Student: The target is PTS sugar transporter subunit IIA from Erysipelotrichaceae, and the binder is a nanobody.

Target sequence: MNVGMILISHGEFAKAALGSAEMIAGPQEQIIALALTEDKSLETLESEIVEAYQTLMKENDQVLALCDIYGGTPFNALLKTMLKGTPILAYTGLSLPLLIDLIFSRNTMNSMDELKKHILETQNMVLKEIELPSFDDEDEED

Starting binder: QVQLQESGGGLVQAGGSLRLSCAASGNISGSFGMGWYRQAPGKEREFVAAILIFGSTNYADSVKGRFTISRDNAKNTVYLQMNSLKPEDTAVYYCASGSREYWGQGTQVTVSS

Computed backbone of the complex, before any changes:
């Protein structure tokens, strides 16, 4: 199953996240990043989401969207697009570790239900405390 | 830069098993996990199995239950255990980084009737 992605944020965050992922992974296809600029209306952003969806569906079976935060204008534009009938699977909380995982994992799934389960499991793993290594002395176990 | 080297391919009878290995060298920060792909003559390269950056595994429906991907972090090596092989599994098998920027040279797997 092939999944196209839309990333949506206040300002350049989504574009920068994609740029950072591409610094690590090289250029990526089938991912479109959209920015809410100070001059952009909600309606313009909605139109951009629909256009991105249509573009991605030319080469993909499904579309996944990530927006930055719950309840903001990018979130509301995405929600309005979905309410008008554009079938997008959507999540808030765009982050670089989640994006890096999805770049590969999105195209390794047999269904959108598998992808939903995967995203839920992955979200629990994107924030980790950095700990010092533990050294066990096996001679102390005699 | 990641360099990938496959091994373990060969000729096997239907119903048999093979274990492929993919040894990785270089900086793993340029990798998004590891995957196995295959390409039969005259066909497009297709996804087989993946081990993802956080350790979960995924399989194409055509191999689910027969193939197992695993990783040995100490050896920086990914394995593909292929059981219950069918003639339809005949292909060149490639390992690749999850970003698909780095690919191995491929190893031939031939399953005879």
């Amino acid at each position: 199953m092939n999944v196209g992605m839309i990333l949506i944020s206040h300002g350049e965050f989504a574009k920068a996240a994609l740029g950072s992922a591409e610094m690590i992974a090289g250029p990526q296809e089938q991912i479109i990043a959209l920015a809410l600029t100070e001059d952009k209306s909600l309606e313009t952003l909605e139109s951009e989401i629909v256009e991105a969806y249509q573009t991605l569906m030319k080469e993909n079976d499904q579309v996944l969207a990530l927006c930055d935060i719950y309840g903001g204008t990018p979130f509301n534009a995405l929600l309005k697009t979905m309410l008008k009938g554009t079938p997008i699977l959507a999540y808030t909380g765009l982050s670089l570790p989640l994006l890096i995982d999805l770049i590969f994992s999105r195209n390794t799934m047999n269904s959108m239900d598998e992808l939903k389960k995967h995203i839920l499991e992955t979200q629990n793993m994107v924030l980790k405390e950095i700990e010092l290594p533990s050294f066990d002395d096996e001679d102390e176990e005699d | 830069q990641v360099q990938l080297q496959e091994s373990g391919g060969g000729l096997v009878q239907a119903g048999g098993s093979l274990r492929l290995s993919c040894a990785a060298s270089g900086n793993i920060s340029g990798s998004f996990g590891m995957g196995w792909y295959r390409q039969a003559p005259g066909k497009e390269r297709e996804f087989v199995a993946a081990i993802l950056i956080f350790g979960s595994t995924n399989y194409a429906d055509s191999v689910k239950g027969r193939f197992t991907i695993s990783r040995d972090n100490a050896k920086n090596t990914v394995y593909l255990q292929m059981n219950s092989l069918k003639p339809e599994d005949t292909a060149v098998y490639y390992c690749a980084s999850g970003s698909r920027e780095y690919w191995g040279q491929g190893t031939q797997v031939t399953v005879s009737s």

How does the starting design sit?

Tutor: Every structure and effect here is predicted, and none rests on measured binding. Numbering is sequential along each chain, not an antibody scheme. The site is mostly helical. The binder's CDR2 lays Ala50 and Leu52 against the target's Phe104, with Ile53 and Phe54 on nearby helical residues. Phe32 in CDR1 and Ser99 in CDR3 reach the target's Ile24–Ala25 patch. Binder Phe47, Asn58, Tyr59 and Asp61 meet the Thr108–Asn110 loop, and Lys64 forms a salt bridge with target Glu114.

Student: The first candidate is F54Y+N58L+G98Y+S99T. Binder Phe54 touches target Asp101, Thr122, Met125 and Val126, Asn58 hydrogen-bonds to Thr108, Gly98 grazes Phe104, and Ser99 rests on Ala25. Does binding go up, down or stay flat?

Tutor: Down, by prediction, and no reliable pose emerges. Leucine cannot make the Asn58 hydrogen bond, but any of the four substitutions could be responsible.

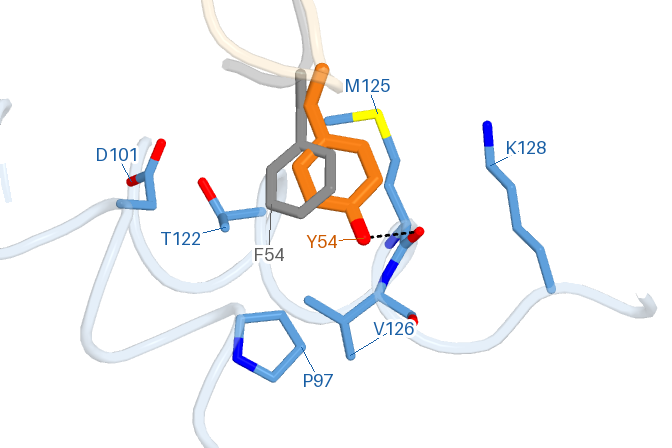
F54Y near target Thr122, Met125 and Val126, with the old side chain gray, the new one orange and target residues blue. Only one of the repeated predictions is pictured each time, with dashes for its possible hydrogen bonds; the text counts only contacts that most of the models share.

Student: Binder Ile53 lies against target Ile100 and Asp101. Does I53M diminish binding?

Tutor: No, predicted binding is about the same. Methionine keeps both contacts, though Phe54 loses touch with Asp101. One nonpolar side chain apparently stands in for another.

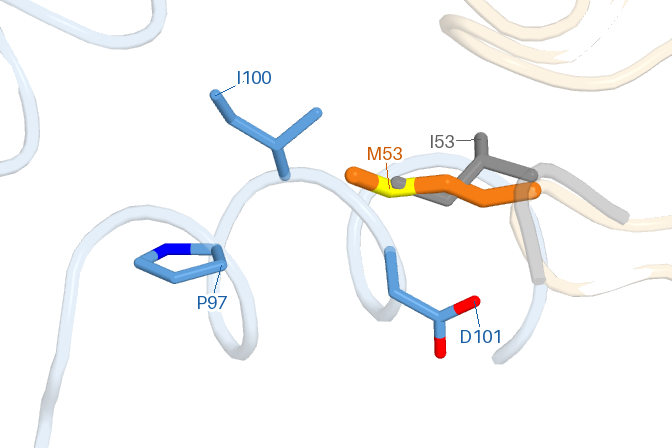
I53M beside target Pro97, Ile100 and Asp101.

Student: Then take I53R, at the same spot. I claim it binds about as well as the starting design. True or false?

Tutor: False; it is predicted to bind worse, with no dependable pose. Pairing arginine with Asp101 looks tempting, but a charged group probably suits neighboring Ile100 poorly.

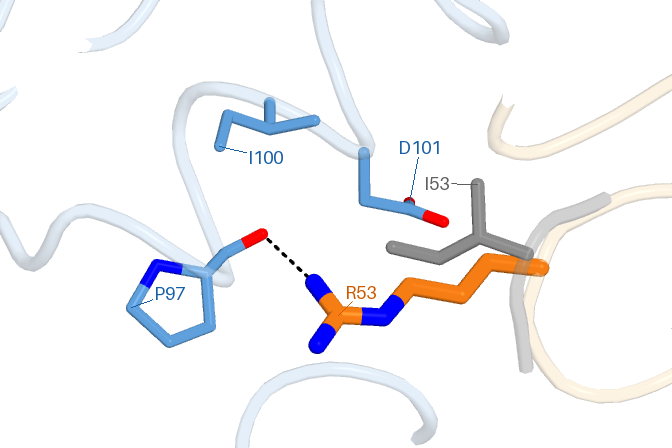
I53R with target Pro97, Ile100 and Asp101.

Student: Binder Leu52 sits on target Phe104 and Ser105. Tell me whether L52Y affects binding.

Tutor: It seems to: predicted binding improves greatly, making this the best design so far. Tyrosine keeps those contacts, reaches Met109 and His118, and hydrogen-bonds to Thr108. Its ring probably fills space that leucine leaves open, while its hydroxyl finds a polar partner. Binder Asn58 also rearranges, leaving Met109 and bonding to Glu114 and the Thr108 backbone, and Phe54 leaves Asp101.

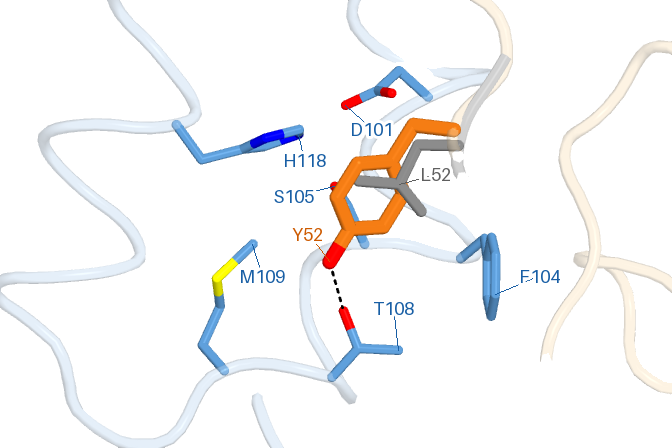
L52Y among target Phe104, Ser105, Thr108, Met109 and His118.

Student: With Tyr52 carried forward, consider M34D+N58G+S99A+R100L. Binder Asn58 has those hydrogen bonds, Ser99 rests on Ala25, and Met34 and Arg100 only brush Phe104 and Asn107, respectively. Up, down or flat?

Tutor: Flat, as modelled, so none is kept. Gly58 makes no lasting contact, Asp34 stays marginal, Ala99 holds Ala25, and Leu100 meets Phe104. Binder Asp61 no longer sits close to the like charge of Glu114. Gains may offset losses, or Asn58 may matter little.

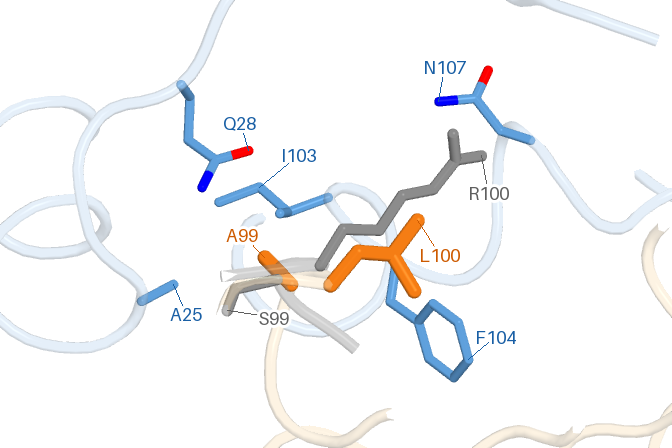
S99A+R100L near target Ala25, Phe104 and Asn107.

Student: In the Tyr52 design, binder Ile53 leans only on target Asp101. Is binding diminished by I53M here?

Tutor: No, the prediction is essentially unchanged, and Ile53 stays. Methionine trades Asp101 for Pro97 and Ile100, apparently an even exchange.

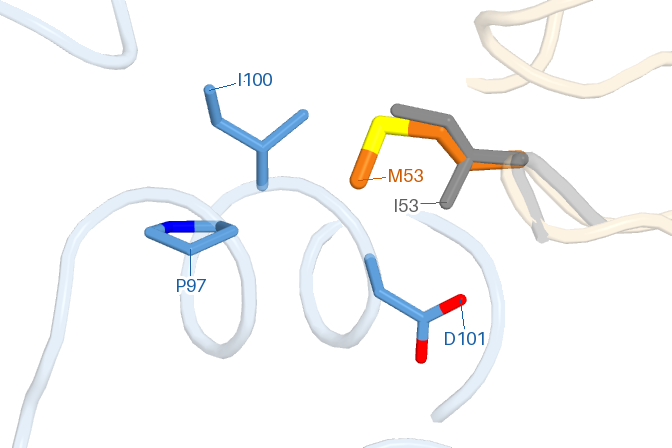
I53M alongside target Pro97, Ile100 and Asp101.

Student: Binder Phe54 covers target Thr122, Met125 and Val126. Claim: F54V and the best design so far bind about equally. True or false?

Tutor: False; predicted binding is far worse, and no convincing pose remains. Valine is nonpolar too, but probably too short to cover this largely hydrophobic patch.

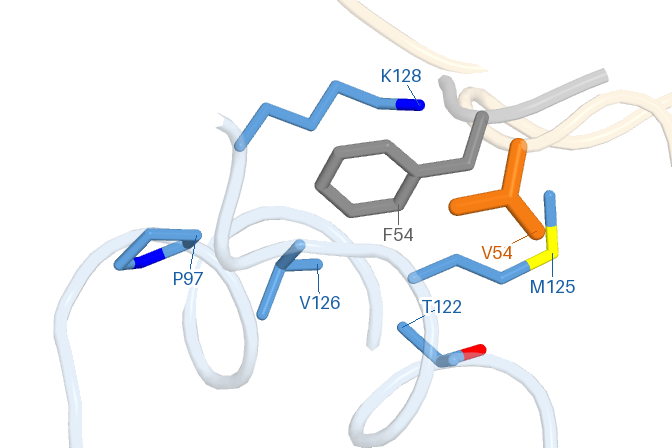
F54V facing target Thr122, Met125 and Val126.

Student: Binder Gly98 hardly reaches target Phe104. Does G98W affect binding?

Tutor: It appears to: computed binding weakens. Yet tryptophan touches Ile24, Ala25, Ile100, Ile103 and Phe104, so the contacts don't explain the result. Perhaps CDR3 needs glycine's flexibility or small size.

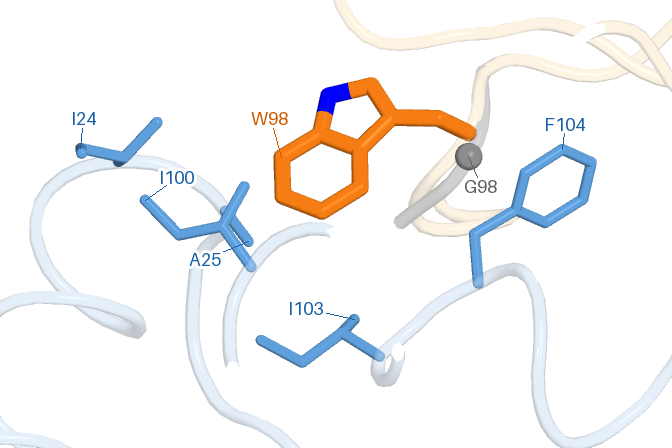
G98W with target Ile24, Ala25, Ile100, Ile103 and Phe104.

Student: Now I53M+S56I+N58K+S99N. Binder Ile53 touches Asp101, Ser56 skims His118 and Glu121, Asn58 bonds to Thr108 and Glu114, and Ser99 meets Ala25. Up, down or flat?

Tutor: Down, the predictions say. Met53 adds Pro97 and Ile100, Ile56 meets Glu121 and Met125, Lys58 forms a salt bridge with Glu114, and Asn99 bonds to Asn107. But the binder shifts: Tyr59 and Asp61 lose their hydrogen bonds to Asn110, and its Glu101 nears the target's Glu29, a like charge. Those costs may outweigh the gains.

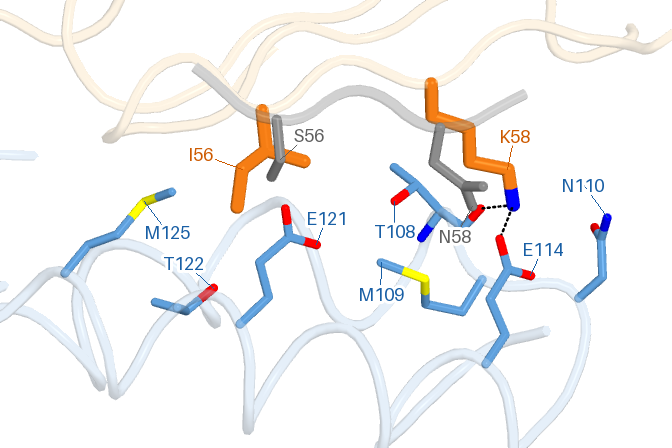
N58K+S56I near target Thr108, Glu114, Glu121 and Met125.

Student: Binder Tyr52 contacts target Phe104, Ser105, Thr108, Met109 and His118. Is binding diminished in Y52S?

Tutor: Yes, predicted binding falls sharply, leaving no trustworthy pose. Serine retains a hydroxyl, but presumably cannot fill the space or reach Thr108 without the ring.

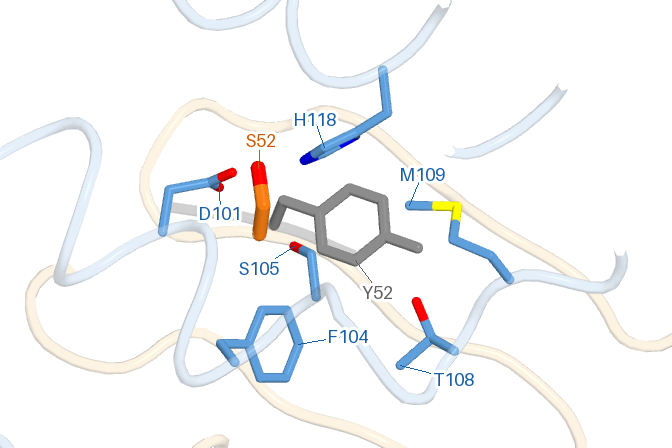
Y52S amid target Phe104, Thr108, Met109 and His118.

Student: G98L replaces the binder glycine that grazes Phe104. Suppose it binds about as well as the best design so far. True or false?

Tutor: False; it is expected to bind worse. Leucine meets Phe104 and Thr108, and binder Phe32 and Ile53 also gain Phe104. However, Phe32 loses Ile24, Ala50 loses Phe104, and Asp61 loses its backbone hydrogen bond to Asn110. As with tryptophan, added bulk may disturb the fit.

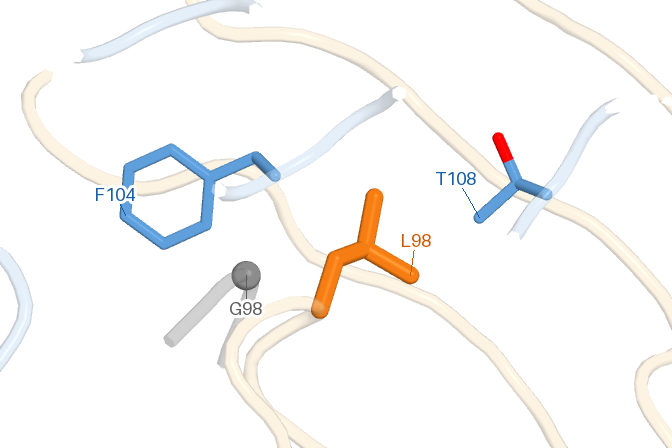
G98L beside target Phe104 and Thr108.

Student: Consider A50L+Y52E+Y59I+G98Q. Binder Ala50 and Tyr52 lie on Phe104, Gly98 skims it, and Tyr59 makes a backbone hydrogen bond to Asn110. Tell me whether binding changes.

Tutor: It seems to: modelled binding weakens greatly, with no credible pose. Putting a charge in place of the Tyr52 ring is a likely cause, though the other substitutions may contribute.

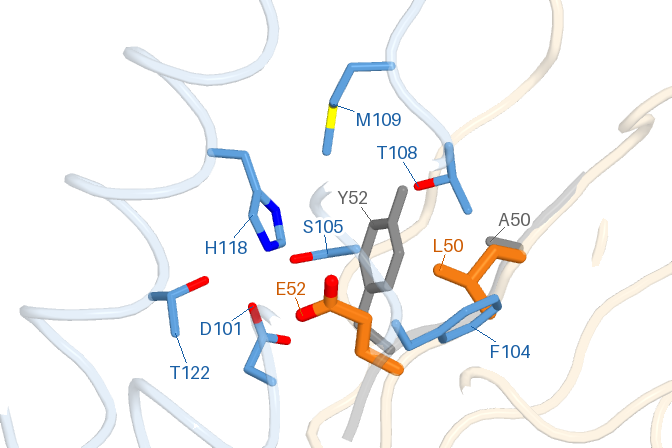
Y52E+A50L laid onto the earlier design's pose, near target Phe104, Thr108 and His118.

Student: What about F32W+A50P+Y59F+S99G? Binder Phe32 touches Ile24 and Ile100, Ala50 touches Phe104, Tyr59 bonds to Asn110, and Ser99 rests on Ala25. Up, down or flat?

Tutor: Far down, by prediction. Trp32 keeps only Ile24, and Gly99 loses Ala25. Phe59 retains the backbone bond and Pro50 adds Thr108, though proline may strain its strand. The blame cannot be apportioned.

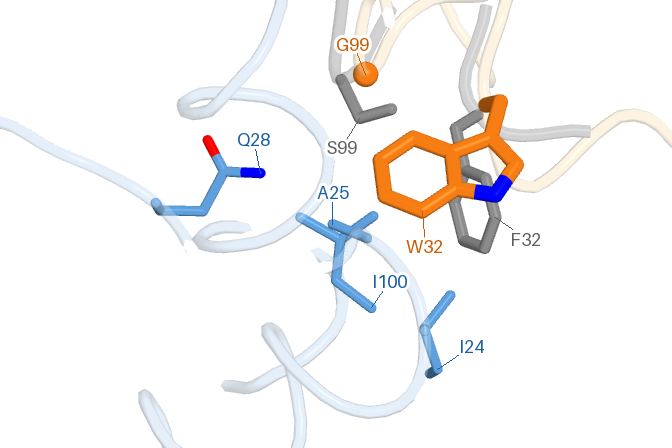
F32W+S99G near target Ile24, Ala25 and Ile100.

Student: In I51R+Y59H+G98V+R100T, the old binder residues are Ile51 and Gly98, grazing Phe104, Arg100, grazing Asn107, and Tyr59, bonded to Asn110. Is binding diminished?

Tutor: Yes, in the prediction. Arg51 and Thr100 scarcely touch the target, His59 keeps the bond, and Val98 meets Ala25, Ile103 and Phe104. That fits the earlier results for replacing Gly98, without isolating it.

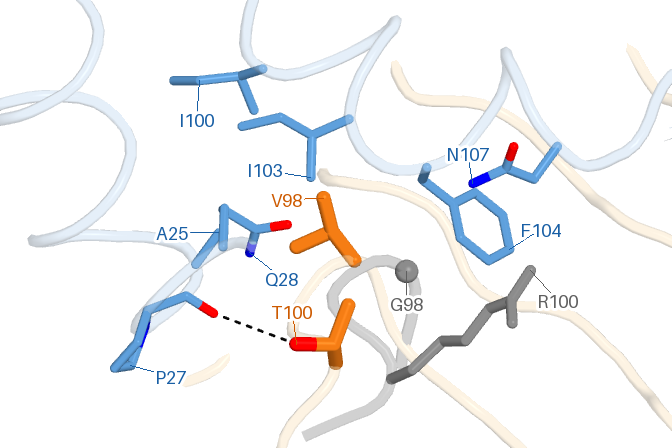
G98V+R100T with target Ala25, Ile103, Phe104 and Asn107.

Student: Take Y59H alone, where the binder bonds to Asn110. My claim is that it matches the best design so far. True or false?

Tutor: True, they are predicted to bind about equally, and Tyr59 stays. The backbone hydrogen bond survives, which probably explains why the side chain can change.

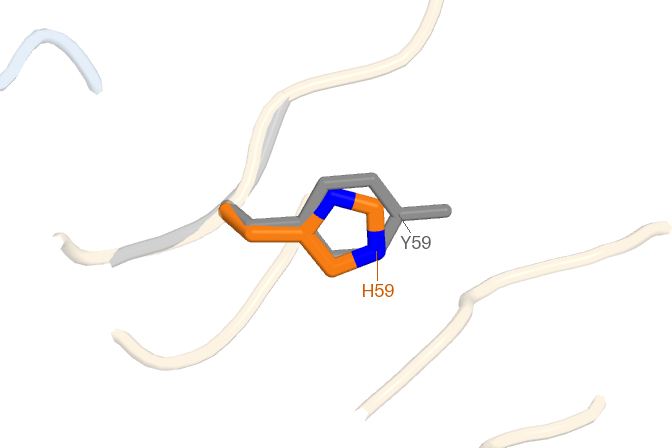
Y59H, with no target residue close enough to be drawn.

Student: Binder Gly35 and Gly98 brush Phe104, Ser56 brushes His118 and Glu121, and Ser99 sits on Ala25. Does G35M+S56Y+G98M+S99R affect binding?

Tutor: Apparently so: predicted binding is much weaker, and no pose is reliable. Four small residues become large together, so crowding is plausible.

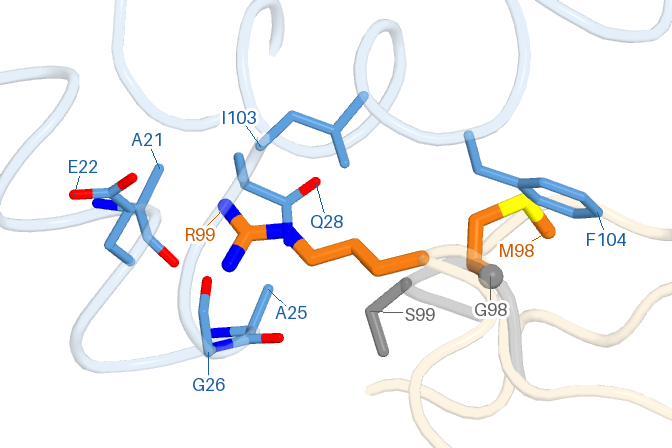
S99R+G98M laid onto the earlier design's pose, near target Glu22, Ala25 and Phe104.

Student: Next is I51V+Y52S+S99W+E101P. Binder Ile51 grazes Phe104, Tyr52 sits between Phe104 and His118, Ser99 meets Ala25, and Glu101 skims Ala25 and Gly26. Up, down or flat?

Tutor: Steeply down in the model, without a dependable pose. Y52S does that alone, so this says little about the others.

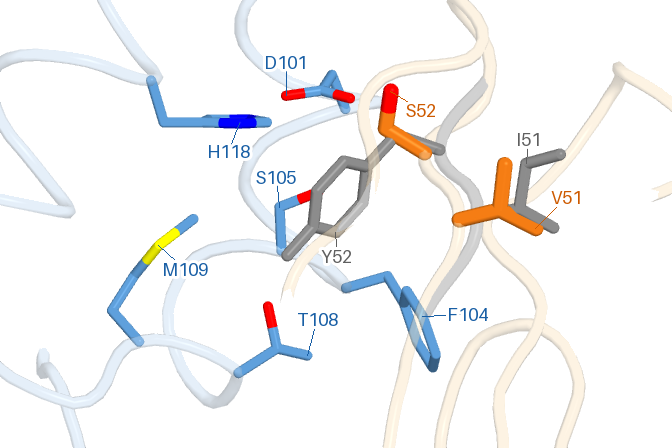
Y52S+I51V near target Phe104, Thr108 and His118.

Student: Consider S31T+F32Y+I53M+E101Q. Binder Ser31 has no lasting contact, Phe32 touches Ile24 and Ile100, Ile53 touches Asp101, and Glu101 skims Ala25 and Gly26. Is binding diminished?

Tutor: No, predicted binding is enhanced, and all four are kept. Thr31 stays off the target, Tyr32 keeps both contacts, Met53 spans Pro97, Ile100 and Asp101, and Gln101 remains peripheral. Removing a negative charge might help near an acidic target, but the contacts show no clear cause. I53M alone changes little, and the others are never isolated.

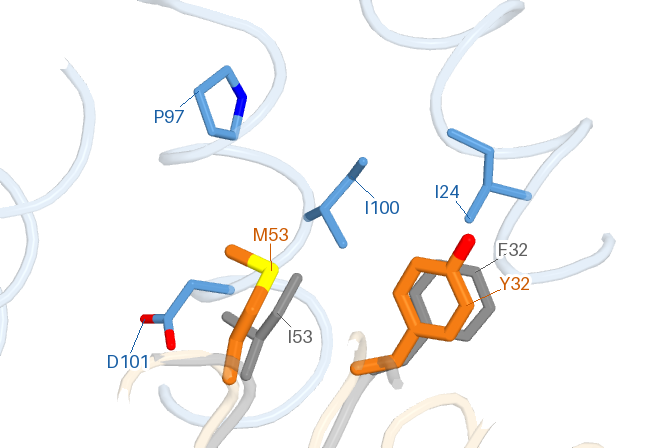
F32Y+I53M with target Ile24, Pro97, Ile100 and Asp101.

Student: Which design is best overall?

Tutor: That one, carrying S31T+F32Y+L52Y+I53M+E101Q. It is predicted to bind far better than the start, with moderate confidence in the interface.

Final sequence: QVQLQESGGGLVQAGGSLRLSCAASGNISGTYGMGWYRQAPGKEREFVAAIYMFGSTNYADSVKGRFTISRDNAKNTVYLQMNSLKPEDTAVYYCASGSRQYWGQGTQVTVSS

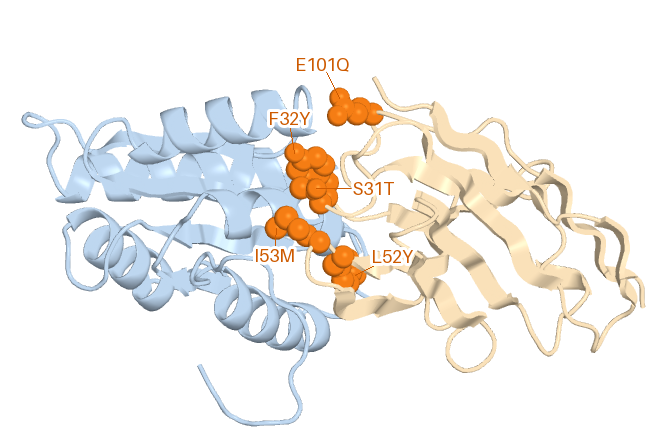
The whole final complex, with the target pale blue, the binder pale orange and side chains that differ from the start as orange spheres.

Student: So what does this target want from a binder?

Tutor: The predictions favor an interface carried by CDR2: tyrosine at 52, packing among target Phe104, Met109 and His118 and bonding to Thr108, and phenylalanine at 54, covering Thr122, Met125 and Val126. Binder position 53 accepts isoleucine or methionine, and 32 suits phenylalanine or tyrosine against Ile24 and Ile100. The favored designs keep Ala50, Gly98 and Ser99 small, and retain the hydrogen bonds from binder 59 and 61 to Asn110 and the salt bridge from Lys64 to Glu114. The predictions argue against shrinking 52 or 54, placing arginine at 53, and adding bulk at 98, even where it brings new contacts.